The target is a peptidase M41 domain-containing protein from Alphaproteobacteria.

Target sequence: MRMKIKLEAAYHEAGHIVAAKRSIFHDVVGGVDLEAYGAGGTHISLSKTKLRNAGKIQSPSSQHDKDVAKDLAVVLTAGFAAEQIAAQKNLALTPNRQCADPDYDFLDDVLQNAGLSRKTDRAELAAHTLLTQEWEKVERIAALAFEKGGLSSAQLDELINEILL

Starting nanobody, numbered sequentially along the chain: EVQLVESGGGLVQPGGSLRLSCAASGFTFSKYSMAWFRQAPGKEREFVAESPSARFIYYGASVVGRFTMSRDDSKNTVYLQMNSLRAEDTAVYYCAAKSRKTGDTDFDYWGQGTLVTVSS

All structures and outcomes here are computed, so every change in binding is a prediction rather than a measurement.

## Variant 1: Y58W

The binder's Tyr58, in CDR2, rests against target Leu46 and Gln63. What does the larger tryptophan do here?

Result: No predicted change, and the starting design remains the current lead. Trp58 keeps Leu46 and trades Gln63 for Pro60, apparently an even exchange.

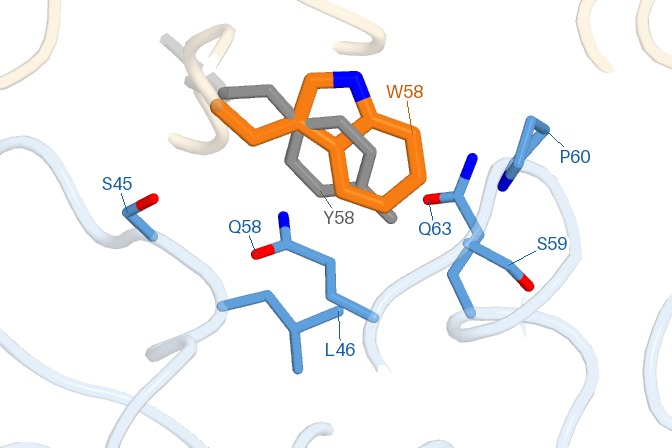
Y58W near Leu46, Pro60 and Gln63, with the old side chain gray, the new one orange and target residues blue. In every panel, a dashed line is a polar contact in that particular model; the description keeps to bonds found in a majority of the models.

## Variant 2: R55Q

Arg55 in CDR2 forms salt bridges with target Glu13 and Asp103 and hydrogen bonds with His12, His16 and the backbones of Thr42 and Ile44. Can glutamine stand in?

Result: A large predicted loss. Gln55 hydrogen-bonds to Glu13 and His16 and keeps the Ile44 backbone link, but the salt bridges vanish. A shorter, neutral side chain probably cannot satisfy this acidic site.

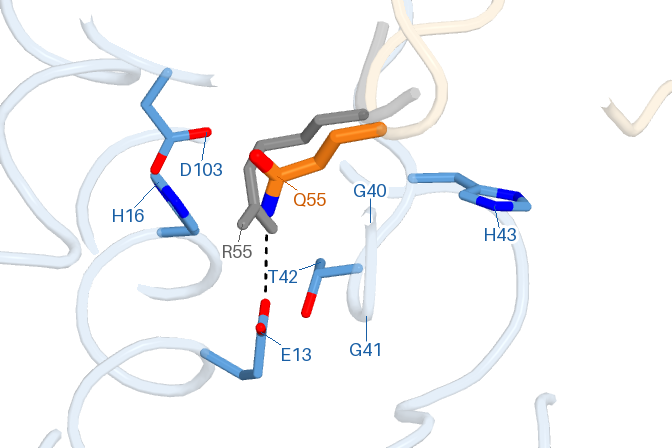
R55Q among target Glu13, His16, Thr42 and Asp103.

## Variant 3: F56M

The binder's Phe56 lies against target His26, Ile44, Ser45, Leu46, Leu72 and Phe106. How does flexible methionine compare?

Result: The mutation is predicted to be harmless but no help, so Phe56 stays. Met56 retains Ile44, Leu72 and Phe106, suggesting that these hydrophobic partners matter most and do not require a ring.

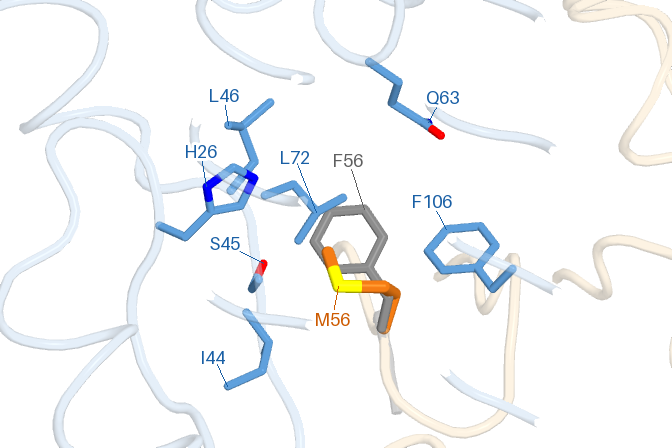
F56M with target His26, Ile44, Leu72 and Phe106.

## Variant 4: G103K

Gly103 in CDR3 only grazes target His64 and Asn113. What happens when it becomes lysine?

Result: This variant ranks higher and becomes the current lead. Lys103 lies against both residues, although the binder's Tyr58 loses Leu46 and Gln63. No salt bridge appears, so the benefit probably comes from covering surface that glycine could not reach.

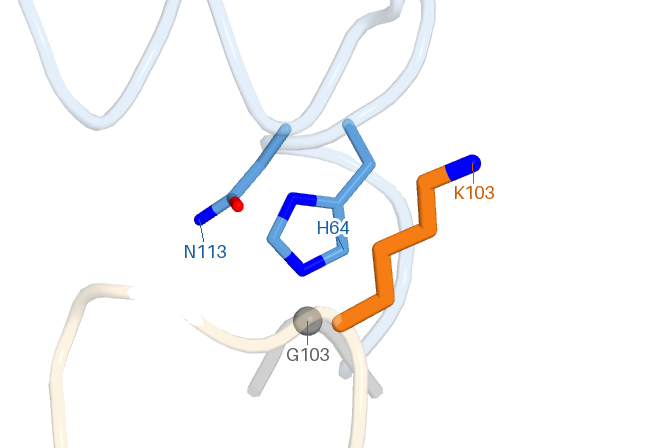
G103K beside target His64 and Asn113.

## Variant 5: P52A and A54V

In CDR2, Pro52 touches target Phe106, while Ala54 only brushes His43. What follows from shrinking the first and enlarging the second?

Result: A predicted gain, and both mutations join G103K in the current lead. Ala52 keeps Phe106, and Val54 settles against the target's Ala39 and Gly40. The binder's Phe56 also gains Gln63, and its Tyr59 gains Val29. The loop may fit more closely, but neither mutation can be credited separately.

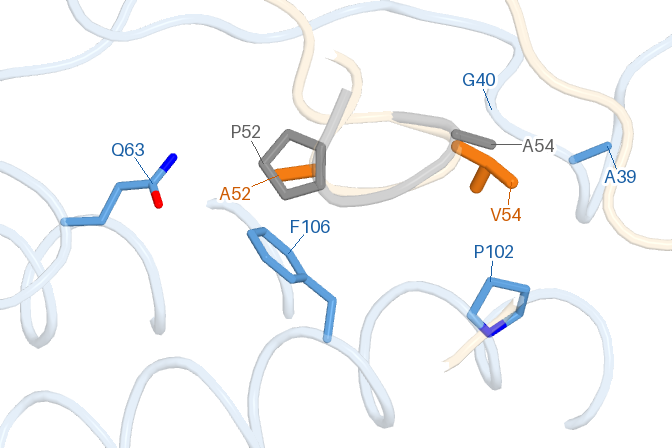
P52A and A54V with target Ala39, Gly40 and Phe106.

## Variant 6: Y59K and T102P

The binder's Tyr59 leans on target Val29, and its Thr102 is in marginal contact with His64 and Asn113. How do lysine and proline fare in their places?

Result: The pair is inferior by the score and is dropped. Lys59 finds no stable partner. Pro102 meets Asn113, but the binder's Lys103 loses His64 and Asn113, and its Thr105 loses Pro60. Removing the aromatic ring or stiffening CDR3 could each be responsible.

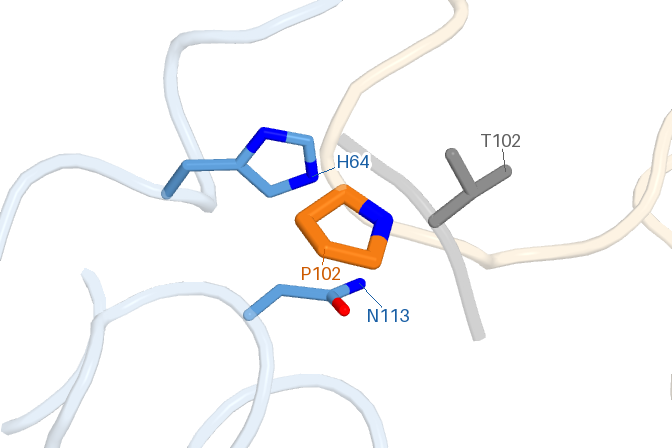
T102P near target His64 and Asn113.

## Variant 7: S53R

The small Ser53 in CDR2 sits against target Phe106. What is the effect of a long, charged arginine?

Result: The variant ranks lower. Arg53 forms a salt bridge with target Asp105 and touches Pro102, but it leaves Phe106 and the binder docks differently. The bulkier side chain may not fit the original arrangement.

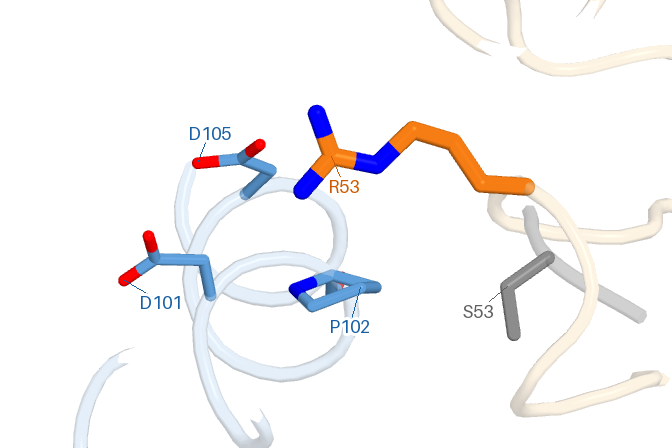
S53R with target Pro102 and Asp105, the old binder overlaid on the new pose.

## Variant 8: F56I

In the current lead, Phe56 contacts target His26, Ile44, Ser45, Gln63, Leu72 and Phe106. Does branched isoleucine behave differently?

Result: The ranking is essentially unchanged, and Phe56 is kept. Like methionine, Ile56 holds Ile44, Leu72 and Phe106, and it adds Leu76. Small gains and losses occur elsewhere. This patch seems to accept several sizeable hydrophobic shapes.

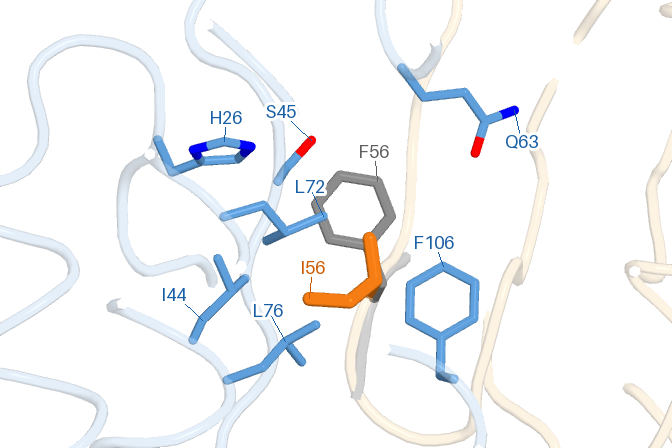
F56I among target Ile44, Leu72, Leu76 and Phe106.

## Variant 9: V54S and R100K

The binder's Val54 covers target Ala39 and Gly40. Arg100 in CDR3 rests on Phe106, forms a salt bridge with Asp109 and hydrogen-bonds through its backbone to Asn113. What do serine and lysine make of these positions?

Result: The combination is predicted to be very harmful. Ser54 only skims the target, and Lys100 retains just the Asn113 bond. Both sites lose contact, so the cost cannot be assigned to either alone.

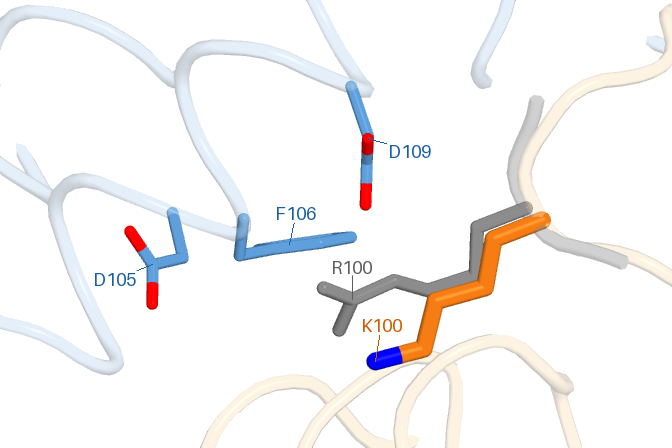
R100K near target Asp105, Phe106 and Asp109.

## Variant 10: K101F

Lys101 in CDR3 forms a salt bridge with target Asp109 but also lies near the like-charged Arg118. How does uncharged phenylalanine perform?

Result: A predicted loss. Phe101 spreads over target Gln63, Phe106, Asp109, Val110 and Asn113, yet the salt bridge is gone and the binder's Arg100 and Lys103 both lose Asn113. The added packing apparently does not repay these costs.

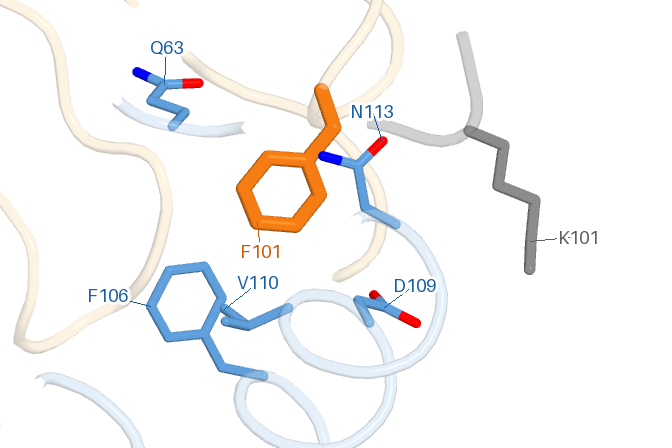
K101F with target Gln63, Phe106, Asp109 and Asn113, the old binder overlaid on the new pose.

## Variant 11: K101Y

Tyrosine offers a ring with a polar hydroxyl. Can it replace the binder's Lys101, which pairs with target Asp109?

Result: This variant also ranks below the current lead. Tyr101 touches and hydrogen-bonds to target Gln112 instead. Both aromatic replacements give up the salt bridge, suggesting that positive charge is useful here despite the nearby Arg118.

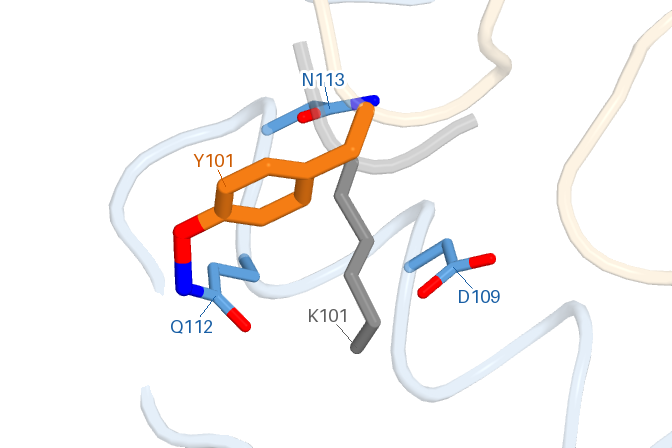
K101Y near target Asp109, Gln112 and Asn113.

## Variant 12: R100L

The binder's Arg100 both packs against target Phe106 and Asp109 and pairs with the latter's charge. What happens with leucine, which is purely hydrophobic?

Result: The mutation is predicted to be harmful. Leu100 preserves the packing and the backbone bond to Asn113, leaving the missing salt bridge as the likeliest cause.

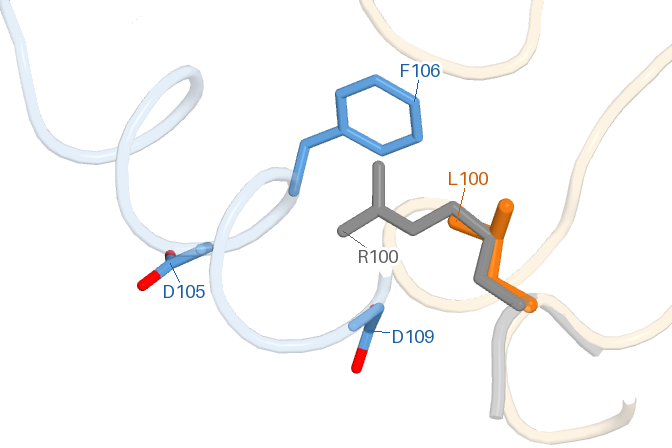
R100L beside target Phe106 and Asp109.

## Variant 13: R55M

The binder's Arg55 engages target His12, Glu13, His16 and Asp103 through polar bonds. Is methionine, long but nonpolar, a workable substitute?

Result: It is inferior by the score. Met55 lies against His16, Ile44 and Leu76 and keeps the Ile44 backbone bond, but makes no polar side-chain contacts. As with glutamine, the target's acidic residues lose their positive partner, which probably explains the decline.

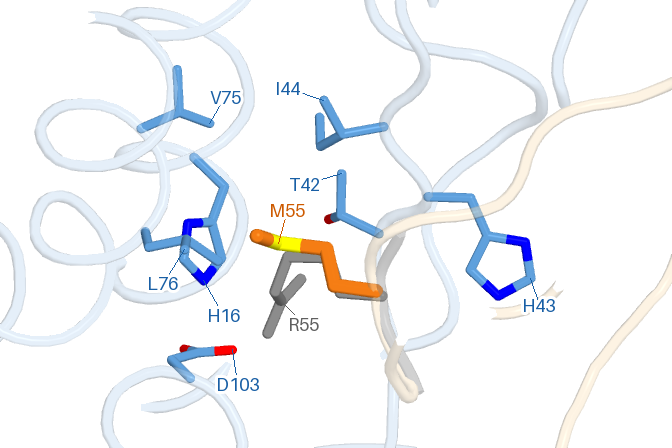
R55M among target His16, Ile44, Leu76 and Asp103.

## Variant 14: I57V and R100K

Ile57 in CDR2 touches target His43 and hydrogen-bonds through its backbone to Ile44 and Ser45, while Arg100 engages Phe106 and Asp109. What comes of a conservative mutation at each?

Result: The variant ranks far lower. Val57 reproduces isoleucine's contacts, whereas Lys100 still touches Asp109 but loses the salt bridge and Phe106. Both variants containing R100K suffer large predicted losses, which casts suspicion on lysine, though it is never tested alone.

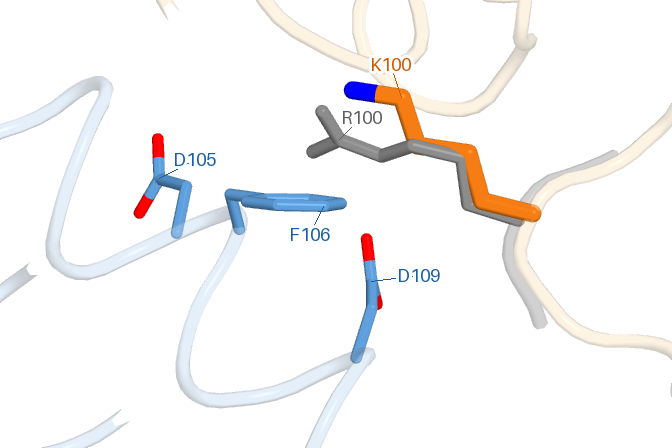
R100K with target Asp105, Phe106 and Asp109.

## Variant 15: V54R

The binder's Val54 sits against the target loop at Ala39 and Gly40. How does arginine suit this spot?

Result: A predicted loss. Arg54 touches Ala39 and hydrogen-bonds to its backbone, but leaves Gly40. The binder's Arg55 also loses its bond to His12, and Phe56 and Tyr59 lose Gln63 and Val29. The long side chain may disturb how CDR2 sits.

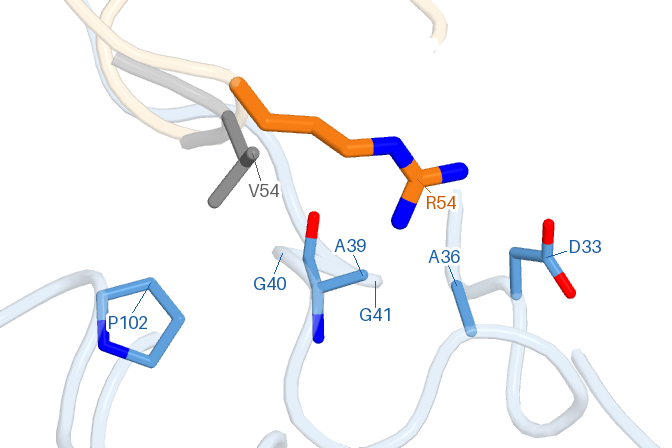
V54R near target Ala39, Gly40 and Gly41.

## Variant 16: F56P and K103R

The binder's Phe56 occupies the patch around target Ile44, Leu72 and Phe106, and its Lys103 rests on His64 and Asn113. What if they become proline and arginine?

Result: The pair is far inferior by the score, and the docking changes. Pro56 contacts target Leu76, Pro102, Asp103 and Phe106, while Arg103 makes only a backbone hydrogen bond to Gln112. Proline might distort the stretch that pairs with the target's strand, but the two effects cannot be separated.

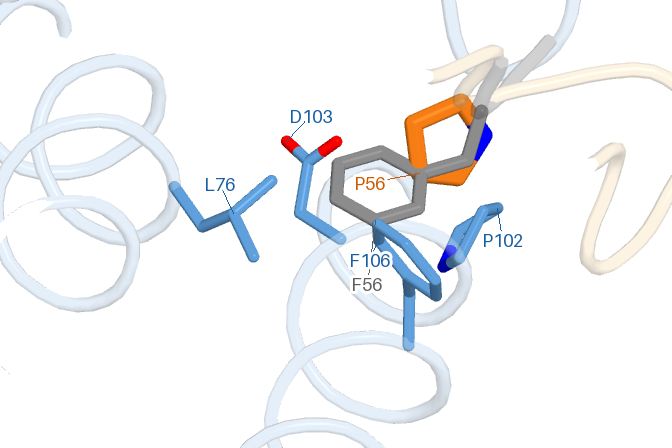
F56P with target Leu76, Pro102, Asp103 and Phe106, the old binder overlaid on the new pose.

## Variant 17: Y58L

In the current lead, Tyr58 makes only glancing contact with target Ser45, Gln58 and Gln63. What does the smaller leucine do?

Result: The mutation is predicted to be helpful and is kept. Leu58 restores contact with target Leu46, although the binder's Tyr59 loses Val29. Tryptophan also reached Leu46 without benefit, but at a stage when tyrosine still touched it. The gain may therefore reflect recovered hydrophobic packing.

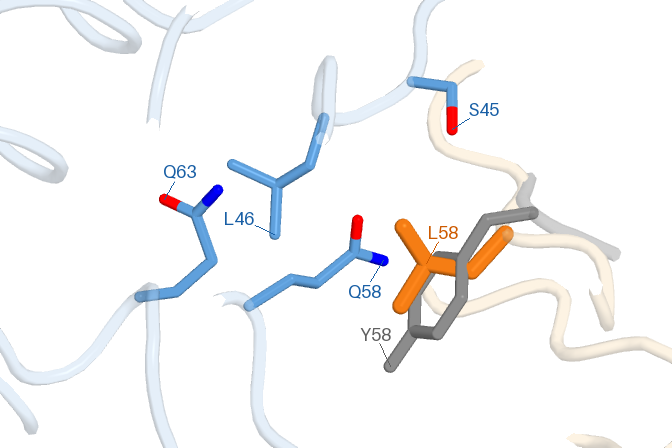
Y58L with target Ser45, Leu46, Gln58 and Gln63.

## What the predictions favor

The best design overall carries P52A, A54V, Y58L and G103K. It ranks far higher than the starting nanobody, and its interface is predicted with confidence.

Final sequence: EVQLVESGGGLVQPGGSLRLSCAASGFTFSKYSMAWFRQAPGKEREFVAESASVRFILYGASVVGRFTMSRDDSKNTVYLQMNSLRAEDTAVYYCAAKSRKTKDTDFDYWGQGTLVTVSS

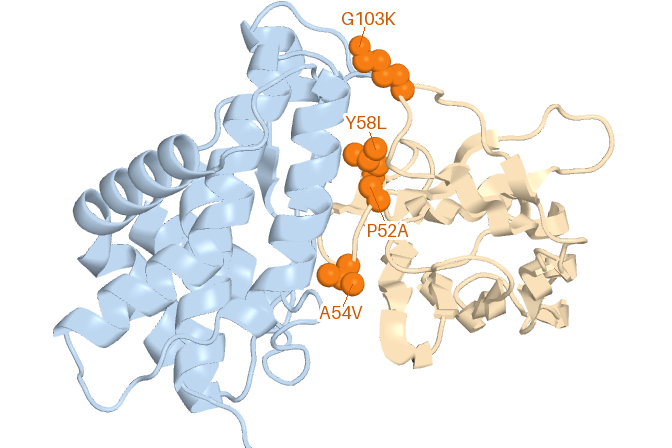
The whole final complex, with the target pale blue, the binder pale orange and the mutated side chains as orange spheres.

The predictions favor positive charges facing the target's acidic residues: binder Arg55 at Glu13 and Asp103, and Arg100 and Lys101 at Asp109. Every neutral replacement tried at these positions ranks lower, and lysine looks a doubtful substitute for Arg100.

In CDR2, binder residues 55 and 57 hydrogen-bond through their backbones to the target strand at Ile44. Position 56 needs a sizeable hydrophobic side chain for Ile44, Leu72 and Phe106, with phenylalanine, methionine and isoleucine all comparable. Around this core, the favored design places small Ala52 and Ser53 against Phe106, Val54 against Ala39 and Gly40, and Leu58 against Leu46. In CDR3, Lys103 covers His64 and Asn113.

The predictions argue against arginine at binder position 53 or 54, aromatic residues at 101, and giving up an established salt bridge for more packing. Proline at 56 or 102 also warrants caution, although each is tested only alongside another mutation.